A binder to the CFEM domain of PGA10, a GPI-anchored hemophore from Candida albicans, faced a chemically mixed surface. Valines, methionines and prolines lay across helices and loops, interspersed with acidic and polar groups. The problem was to cover the nonpolar parts without cutting the polar ones off from water or a bonding partner.

Target sequence: NAYTAYPSVAKTASINGFADKIYDQLPECAKECVKQSTSNTPCPYWDTGCLCVMPQFGGAIGDCVAKNCKGKEVDSVESLATSICSSAGVGEPYWMIPSSVSDALAKAANAA

Starting antibody Fv: VH: QITLKESGPTLVKPTQTLTLTCTVSGFSLTRSGVHWIRQPPGKALEWLGVILWAGYKFYNAAFMSRLTITKDNSKNQVVLTMNNMDPVDTATYYCARLTYKIPEEFYWGQGTLVTVSS VL: DIQMTQSPSSLSASVGDRVTITCKASQDIKKALAWYQQKPGKAPKLLIYDASKRHTGVPDRFSGSGYGTDFTFTISSLQPEDIATYFCQQLYNVLSTFGQGTKLEIK

Here is the predicted structure of the unmutated complex.
């Protein structure tokens, strides 16, 4: 795999680098969603910024959130995802998710 | 209008280093990644690597020992460097933008043929 | 790496024929698959994205289907201008990969 082009990142995660810093702030409907496996990515599980740019990872989370959350719950998850990816040095669009998942999230956000 | 244009030498001698520049317009390198792909004459496309908007880089394992991708966001340039060129590396080299929004697709440059020979 | 196995490698058909090309992914890529047309000396042109959606301006005779690992591309009634090489591409992860291509010729 191609991860070796990355700067070294300290190992600090217990769930994964995306979930750990936002887990307690997530709505209940999204807490299991962020526990997605990282094994289909080239990323170490603790590397937040790497996970933010992985569409297979963000897509799995987004799909789960779109199915289990609605309205302001979805807005909250998207805001937290933006925040943690920004903090990891990943600017706009912050987290990479497939367009079909982005559409599903928008629909779920409007379902309130 | 989104454009990507590959530029650099069209003839390289064996063992030399190839440097290709992808000049982009119509989008920002701070919000999009750029991929490099090549196609040997009459053969399949080979994905070489990517530099993403946040600066993360991923390379095809077959090339990673001699491949470097860098960028200058302010100059709208992405640079491919490939060391120790060999005649088997003769190919058309493309840079491409993967759109983040619908549809997910590569938006391709026109390509540049690089011939590696004595 | 996700390997894309495309078949057949070449195909001859008559104008009006139905043409079918397949791609198989080495692992589940959901619907993250695109089909391209490439004419000699040109960059690939997107025809189908998300396995089944036609890109803007692509004629109705081009279609795609599949989910997971098995994908099919179809030209319902072959036209003379469809002479080209066709490729699939997975966009499931950032390490994108391509099928080997199918060279389509008219009898």
């Amino acid at each position: 795999n191609a991860y070796t082009a990355y700067p070294s990142v300290a190992k600090t995660a217990s769930i994964n680098g995306f979930a750990d810093k936002i887990y307690d702030q997530l709505p209940e409907c999204a807490k299991e969603c962020v526990k997605q496996s990282t094994s289909n990515t080239p990323c170490p599980y603790w590397d937040t910024g790497c996970l933010c740019v992985m569409p297979q990872f963000g897509g799995a989370i987004g799909d789960c959130v779109a199915k289990n959350c609605k309205g302001k719950e979805v807005d909250s998850v998207e805001s937290l995802a933006t925040s943690i990816c920004s903090s990891a040095g990943v600017g706009e669009p912050y987290w990479m998710i497939p367009s079909s998942v982005s559409d599903a999230l928008a629909k779920a956000a409007n379902a309130a | 209008q989104i454009t990507l244009k590959e530029s650099g030498p069209t003839l390289v001698k064996p063992t030399q280093t190839l440097t290709l520049t992808c000049t982009v317009s119509g989008f920002s390198l701070t919000r999009s990644g750029v991929h490099w792909i090549r196609q040997p004459p009459g053969k399949a496309l080979e994905w070489l690597g990517v530099i993403l908007w946040a600066g993360y880089k991923f390379y095809n394992a077959a090339f990673m020992s001699r491949l470097t991708i860098t960028k200058d966001n302010s100059k709208n340039q992405v640079v491919l460097t490939m060391n120790n060129m060999d005649p088997v590396d003769t190919a058309t080299y493309y840079c491409a933008r993967l759109t983040y929004k619908i549809p997910e697709e590569f938006y391709w440059g026109q390509g540049t043929l690089v011939t590696v020979s004595s | 790496d996700i390997q894309m196995t495309q078949s057949p490698s070449s195909l001859s058909a008559s104008v009006g024929d139905r043409v079918t090309i397949t791609c198989k992914a080495s692992q589940d890529i959901k619907k993250a698959l695109a089909w391209y047309q490439q004419k000699p000396g040109k960059a690939p042109k997107l025809l189908i994205y998300d396995a089944s959606k036609r890109h803007t301006g692509v004629p109705d005779r081009f279609s795609g289907s599949g989910y997971g690992t098995d994908f099919t591309f179809t030209i319902s009634s072959l036209q003379p201008e469809d002479i080209a090489t066709y490729f699939c591409q997975q966009l499931y992860n950032v390490l994108s990969t391509f099928g080997q291509g199918t060279k389509l010729e008219i009898k």

All structures and effects on binding were computed from modelled interfaces, not measured. Antibody residues are marked HC (heavy chain) or LC (light chain), and unmarked residues are the target's. Numbering is sequential along each chain. The baseline is the best design so far.

## Mutant 1: HC R31K, Y59I

HC R31K with HC Y59I scored below the starting design. Lysine kept arginine's salt bridge to Glu92, and isoleucine, like tyrosine, only grazed Ala2. These similar contacts did not explain the drop.

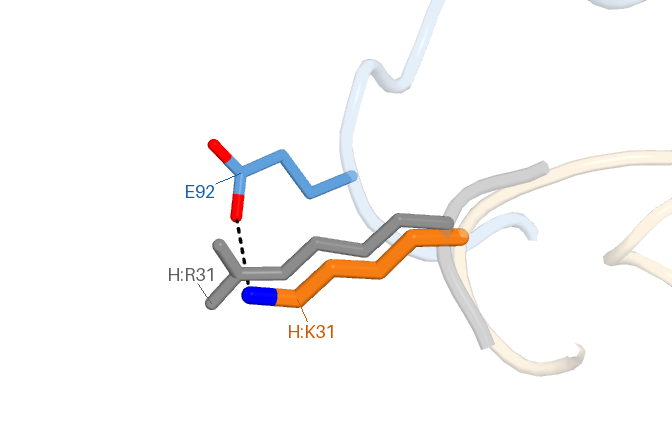
HC R31K beside Glu92, with the old side chain gray, the new one orange and target residues blue. Dashes in these pictures mark polar contacts in a single prediction; the discussion ignores those that don't recur across predictions.

## Mutant 2: HC W53L, F58V

Together, HC W53L and HC F58V were predicted to destabilize the complex greatly. HC Trp53 had covered Val53, Val90, Glu92, Pro93 and Met96 and hydrogen-bonded to the backbone of Gly91 and Glu92. HC Phe58 had rested on Ala2, Pro42, Cys50 and Met54. No reliable pose emerged, perhaps because smaller side chains could not span these patches.

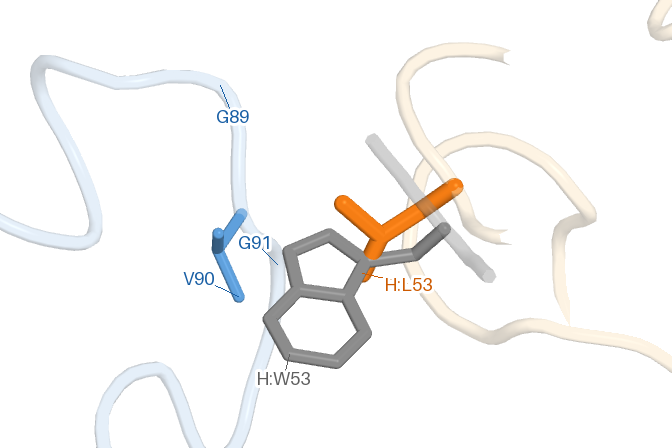
HC W53L near Gly89, Val90 and Gly91, with the old binder overlaid on the new pose.

## Mutant 3: HC W53R, LC Y92Q

Pairing HC W53R with LC Y92Q scored far below the baseline. Flexible polar groups replaced both the tryptophan and a tyrosine that had leaned on Gln56. Lost aromatic packing was a plausible cause, but the antibody's placement was uncertain.

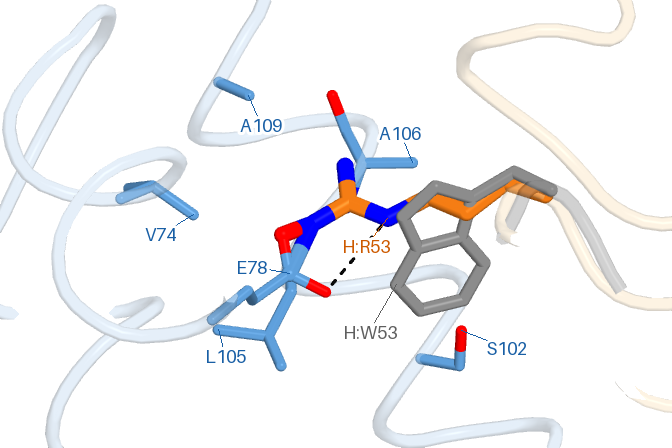
HC W53R near Val74, Glu78 and Leu105, with the old binder overlaid on the new pose.

## Mutant 4: HC T30N, F58K

The mutant carrying HC T30N and HC F58K fell far below the baseline, without a dependable pose. HC Thr30 had merely brushed Glu92, so the likelier cost was putting a charge on the nonpolar patch under HC Phe58.

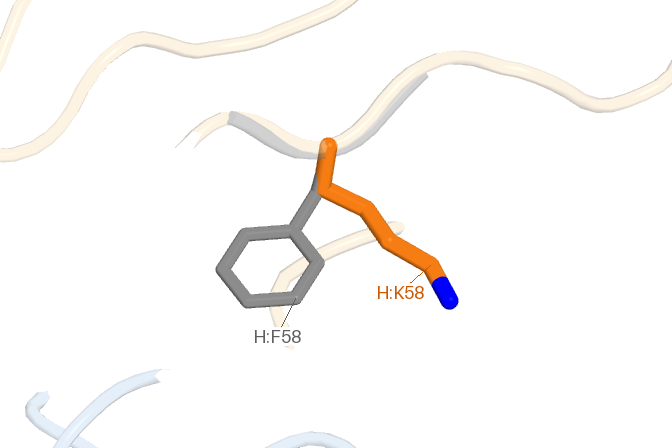
HC F58K, with the old binder overlaid on the new pose and no target residue close enough to draw.

## Mutant 5: HC L52E, F58L

Strong destabilization was predicted for HC L52E with HC F58L. HC Leu52 had sat against Val53, a poor partner for a carboxylate, and the other change removed a broad ring. Either could have mattered, and the new contacts were too uncertain to read.

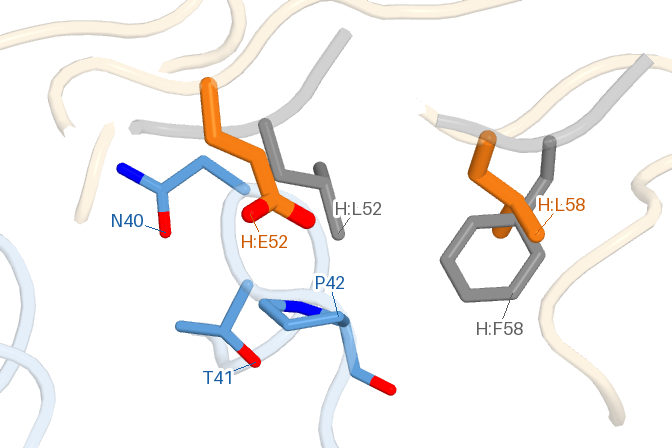
HC F58L and L52E with Asn40, Thr41 and Pro42, the old binder overlaid on the new pose.

## Mutant 6: LC Y92W

LC Y92W scored above the baseline and was carried forward. Tyrosine had packed only against Gln56. Tryptophan also reached Gly59, Ala60, Pro98 and Val101, and its backbone hydrogen-bonded to that of Gln56. Glycine and alanine leave a helix face open to a wide ring, and this packing probably outweighed the contacts HC Glu104 lost with Pro98 and Ser99.

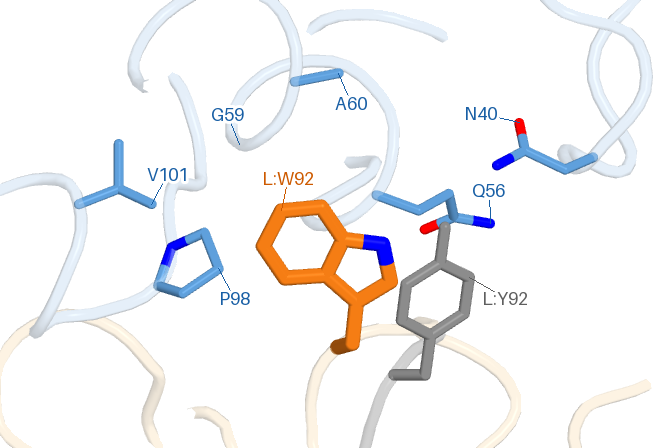
LC Y92W with Gln56, Gly59, Ala60, Pro98 and Val101.

## Mutant 7: HC Y59R, LC W92L

HC Y59R plus LC W92L scored far below the new baseline. Arginine made hydrogen bonds with Ala2 and Thr4, which tyrosine had hardly touched, but leucine kept only Gln56 from tryptophan's footprint. The pose shifted, and HC Trp53 lost Val53 and Val90.

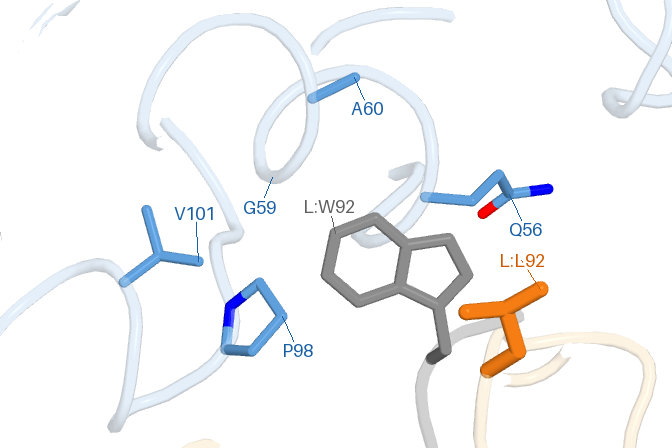
LC W92L with Gln56, Gly59, Ala60, Pro98 and Val101.

## Mutant 8: HC R31Y

On its own, HC R31Y was predicted to destabilize the complex sharply. Tyrosine lay against Glu92 but could not replace the salt bridge, and HC Trp53 lost its packing and hydrogen bond with that residue. Glu92 appeared to need a positive partner.

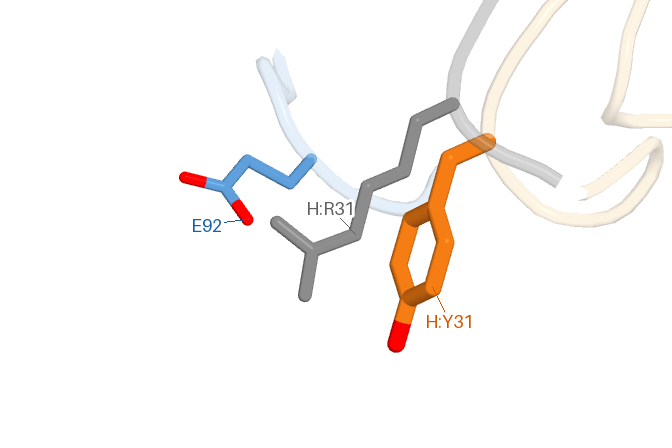
HC R31Y beside Glu92.

## Mutant 9: LC W92V, V94Y

Combining LC W92V and LC V94Y scored far below the baseline and gave no trustworthy pose. LC Val94 had fitted against Met54 and Pro55. Tyrosine may have crowded that spot, while LC Val92 was probably too short to cover the helix.

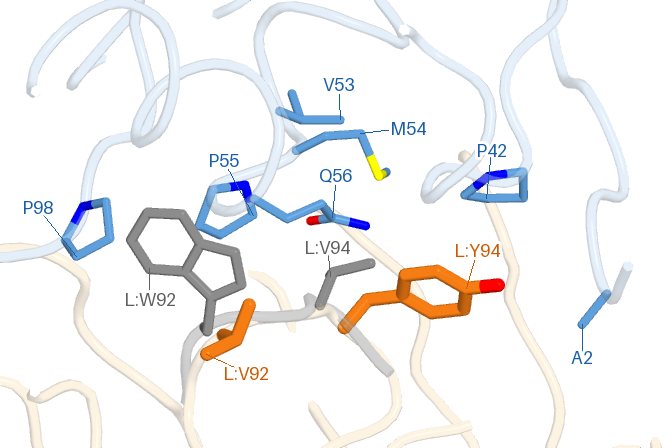
LC W92V and V94Y with Met54, Pro55, Gln56 and Pro98.

## Mutant 10: HC Y59I

HC Y59I alone scored far below the baseline. Isoleucine turned glancing contacts into a backbone hydrogen bond with Ala2 and packing against Thr4. However, HC Leu52 lost Met96, HC Phe58 lost Val53, and HC Lys101 lost its bond to Pro93, suggesting an indirect cost.

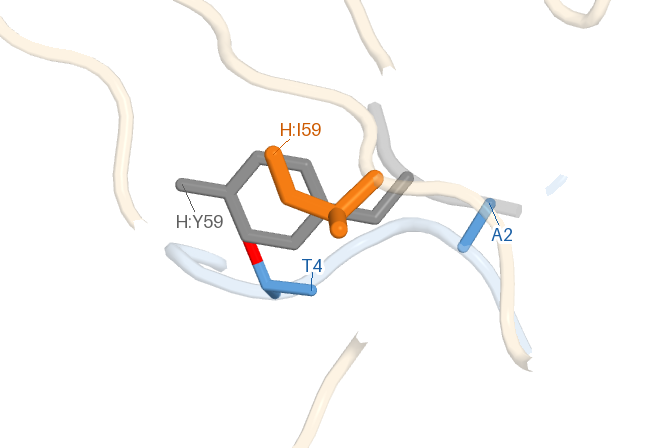
HC Y59I beside Ala2 and Thr4.

## Mutant 11: LC W92S

LC W92S was predicted to destabilize the complex. Serine preserved the backbone hydrogen bond to Gln56 but none of the packing, which pointed to the ring as the source of tryptophan's advantage.

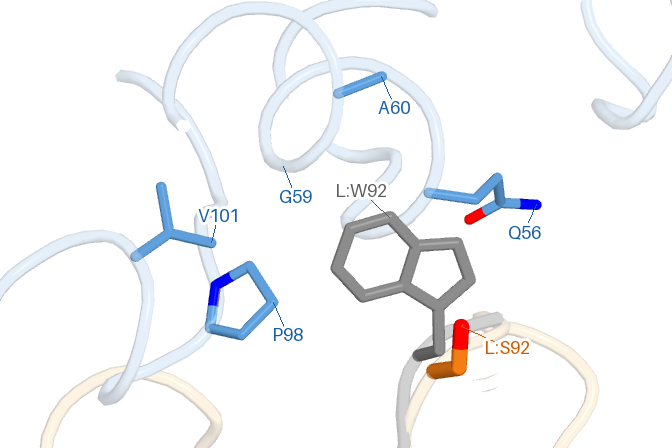
LC W92S with Gln56, Gly59, Ala60, Pro98 and Val101.

## Mutant 12: HC R31K, LC V94I

HC R31K and LC V94I together were predicted to stabilize the complex, and both entered the baseline. Lysine maintained the Glu92 salt bridge. Isoleucine kept valine's contacts with Met54, Pro55 and Gln56 and, being one carbon larger, also reached Met96. That added packing was a plausible reason, although neither change was tested alone.

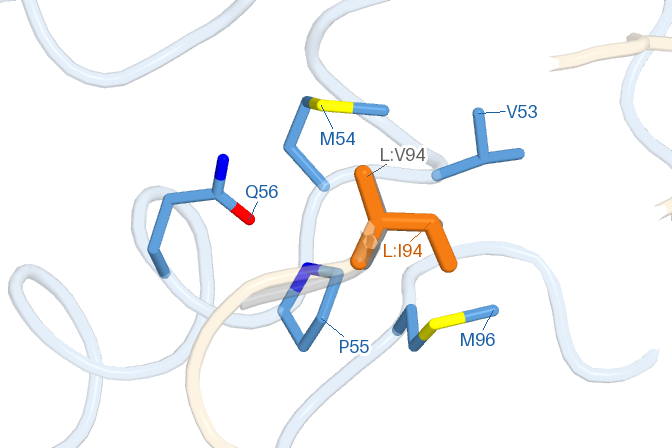
LC V94I with Met54, Pro55, Gln56 and Met96.

## Mutant 13: LC N93S, I94V

With LC N93S and LC I94V, the design scored below the baseline. Serine lost asparagine's hydrogen bond to Gln56, and valine no longer reached Met96. Both shortenings could have contributed.

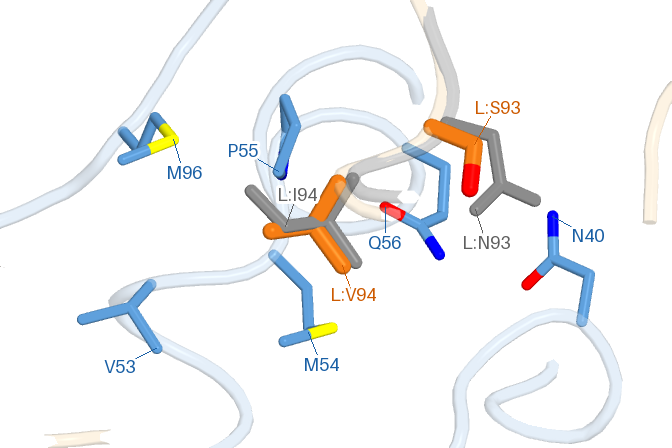
LC I94V and N93S with Met54, Pro55, Gln56 and Met96.

## Mutant 14: HC Y56S

A large destabilization was predicted for HC Y56S. Tyrosine had lain across Gly49, Cys50 and Val53, a stretch of helix that serine was presumably too small to cover. The mutant could not be placed reliably.

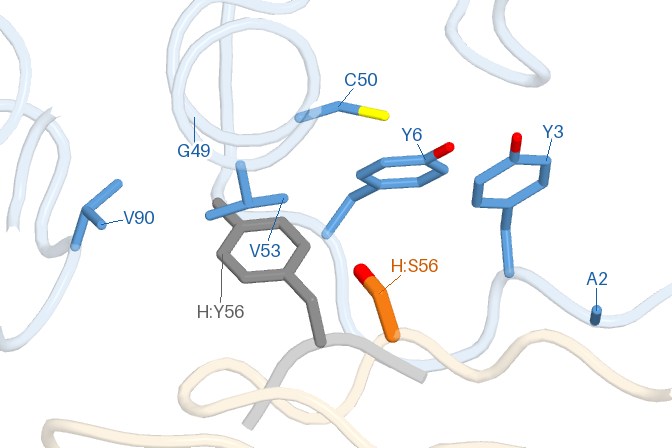
HC Y56S with Tyr6, Gly49, Cys50 and Val53.

## Mutant 15: HC Y59L

HC Y59L scored about level with the baseline and was not kept. Tyrosine's backbone bond to Ala2 disappeared, and leucine made no lasting contact, so that bond seemed dispensable. Isoleucine's earlier penalty may have reflected its branching next to the backbone, though the baselines differed.

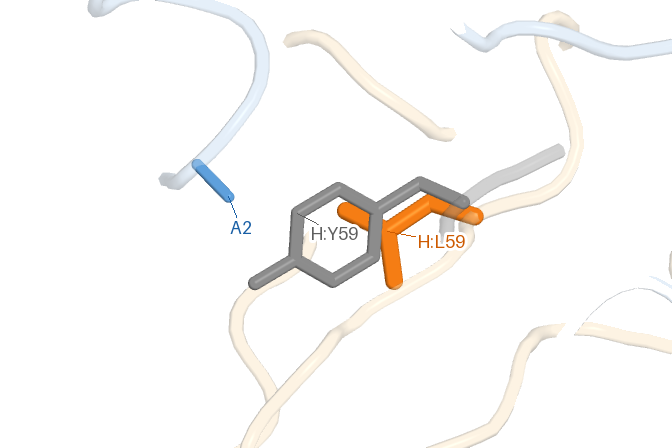
HC Y59L beside Ala2.

## Mutant 16: HC L52I, W53L

HC L52I with HC W53L scored far below the baseline. Isoleucine held Val53 but lost Met96. Leucine touched Val90, Gly91 and Met96 but lacked tryptophan's reach and its hydrogen bonds to the loop backbone. The HC Lys31 salt bridge also vanished. Staying hydrophobic was apparently not enough.

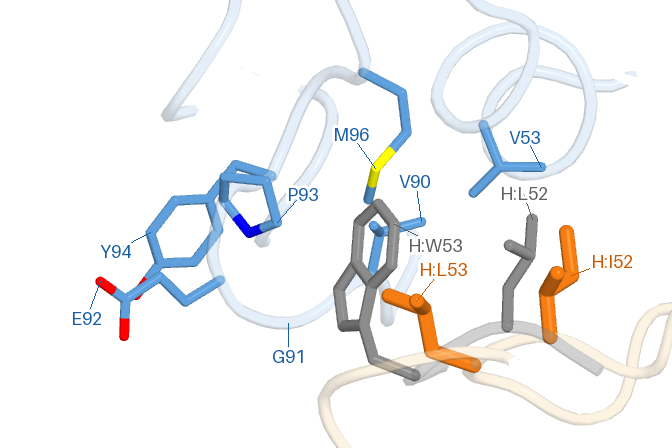
HC W53L and L52I with Val53, Val90, Glu92 and Met96.

## Mutant 17: LC L91W

The single change LC L91W was predicted to destabilize the complex. Leucine had skimmed Pro55, whereas tryptophan pressed against Pro98. Meanwhile HC Tyr100 lost Pro55, and LC Asp50 lost a hydrogen bond to Ser99 and packing with Ser100, so the bulk may have displaced useful neighbors.

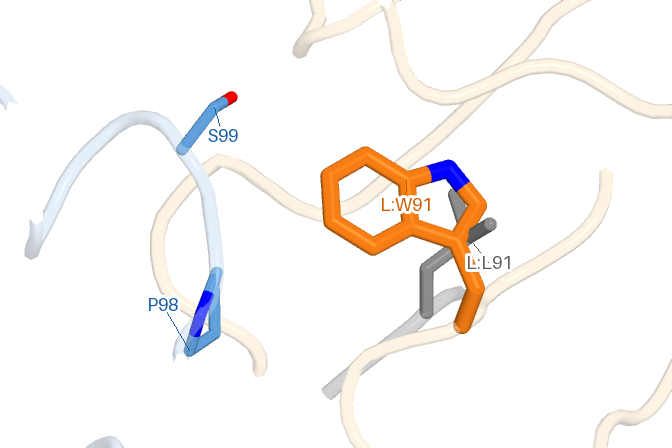
LC L91W beside Pro98 and Ser99.

## Mutant 18: HC T99D, I102K

HC T99D and HC I102K left predicted stability essentially unchanged, and the baseline stood. Aspartate brushed Met96 where threonine had made no consistent contact, and lysine, like isoleucine, scarcely met Ser99. Such marginal positions probably left the new charges in water.

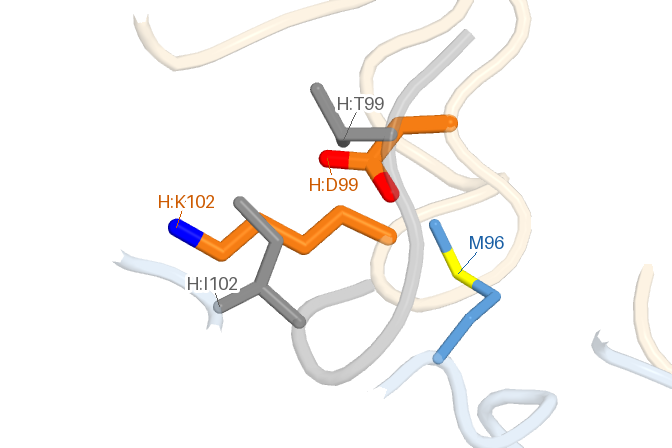
HC I102K and T99D with Met96.

## Mutant 19: HC A54P, LC K30L

HC A54P with LC K30L scored slightly above the baseline, and both were kept. Proline added Val53 to alanine's contact with Val90 and may have stiffened its loop. Leucine packed against Asp63, which lysine had only grazed. HC Phe58 lost Val53, and the small net gain could not be assigned to either change.

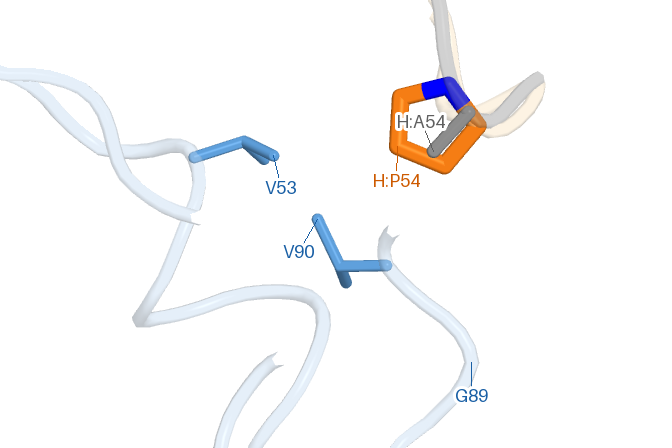
HC A54P with Val53, Gly89 and Val90.

## The resulting design

Mutant 19 was the best overall and scored far above the start. It carried HC R31K, HC A54P, LC K30L, LC Y92W and LC V94I, and its interface was modelled with confidence.

Final sequence: VH: QITLKESGPTLVKPTQTLTLTCTVSGFSLTKSGVHWIRQPPGKALEWLGVILWPGYKFYNAAFMSRLTITKDNSKNQVVLTMNNMDPVDTATYYCARLTYKIPEEFYWGQGTLVTVSS VL: DIQMTQSPSSLSASVGDRVTITCKASQDILKALAWYQQKPGKAPKLLIYDASKRHTGVPDRFSGSGYGTDFTFTISSLQPEDIATYFCQQLWNILSTFGQGTKLEIK

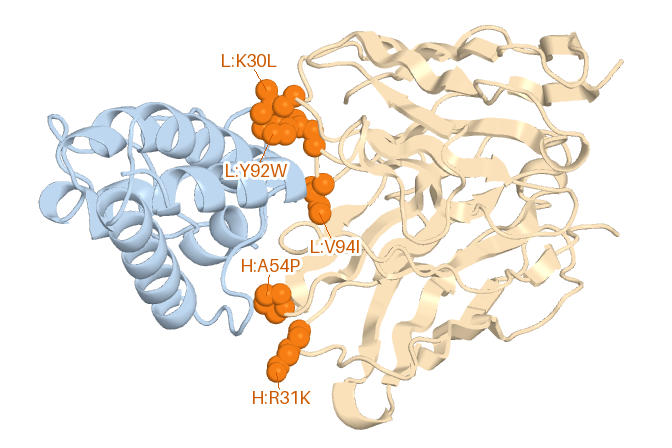
The whole final complex, with the target pale blue, the binder pale orange and side chains that differ from the start as orange spheres.

The predictions favored an interface carried by aromatic rings: HC Trp53 on the loop from Val90 to Met96, HC Tyr56 and HC Phe58 around Cys50, and LC Trp92 over Gln56, Gly59 and Ala60. Smaller nonpolar residues, HC Leu52, HC Pro54 and LC Ile94, filled in around Val53, Met54 and Pro55, although their support came from paired changes. The preferred polar partners were a positive charge at HC position 31 for Glu92 and, less certainly, LC Asn93 for Gln56.

The predictions disfavored mutants that shrank those rings, put charges on the nonpolar patches or removed the Glu92 salt bridge. They also argued against tryptophan at LC position 91 and isoleucine at HC position 59, where new local contacts came with losses elsewhere.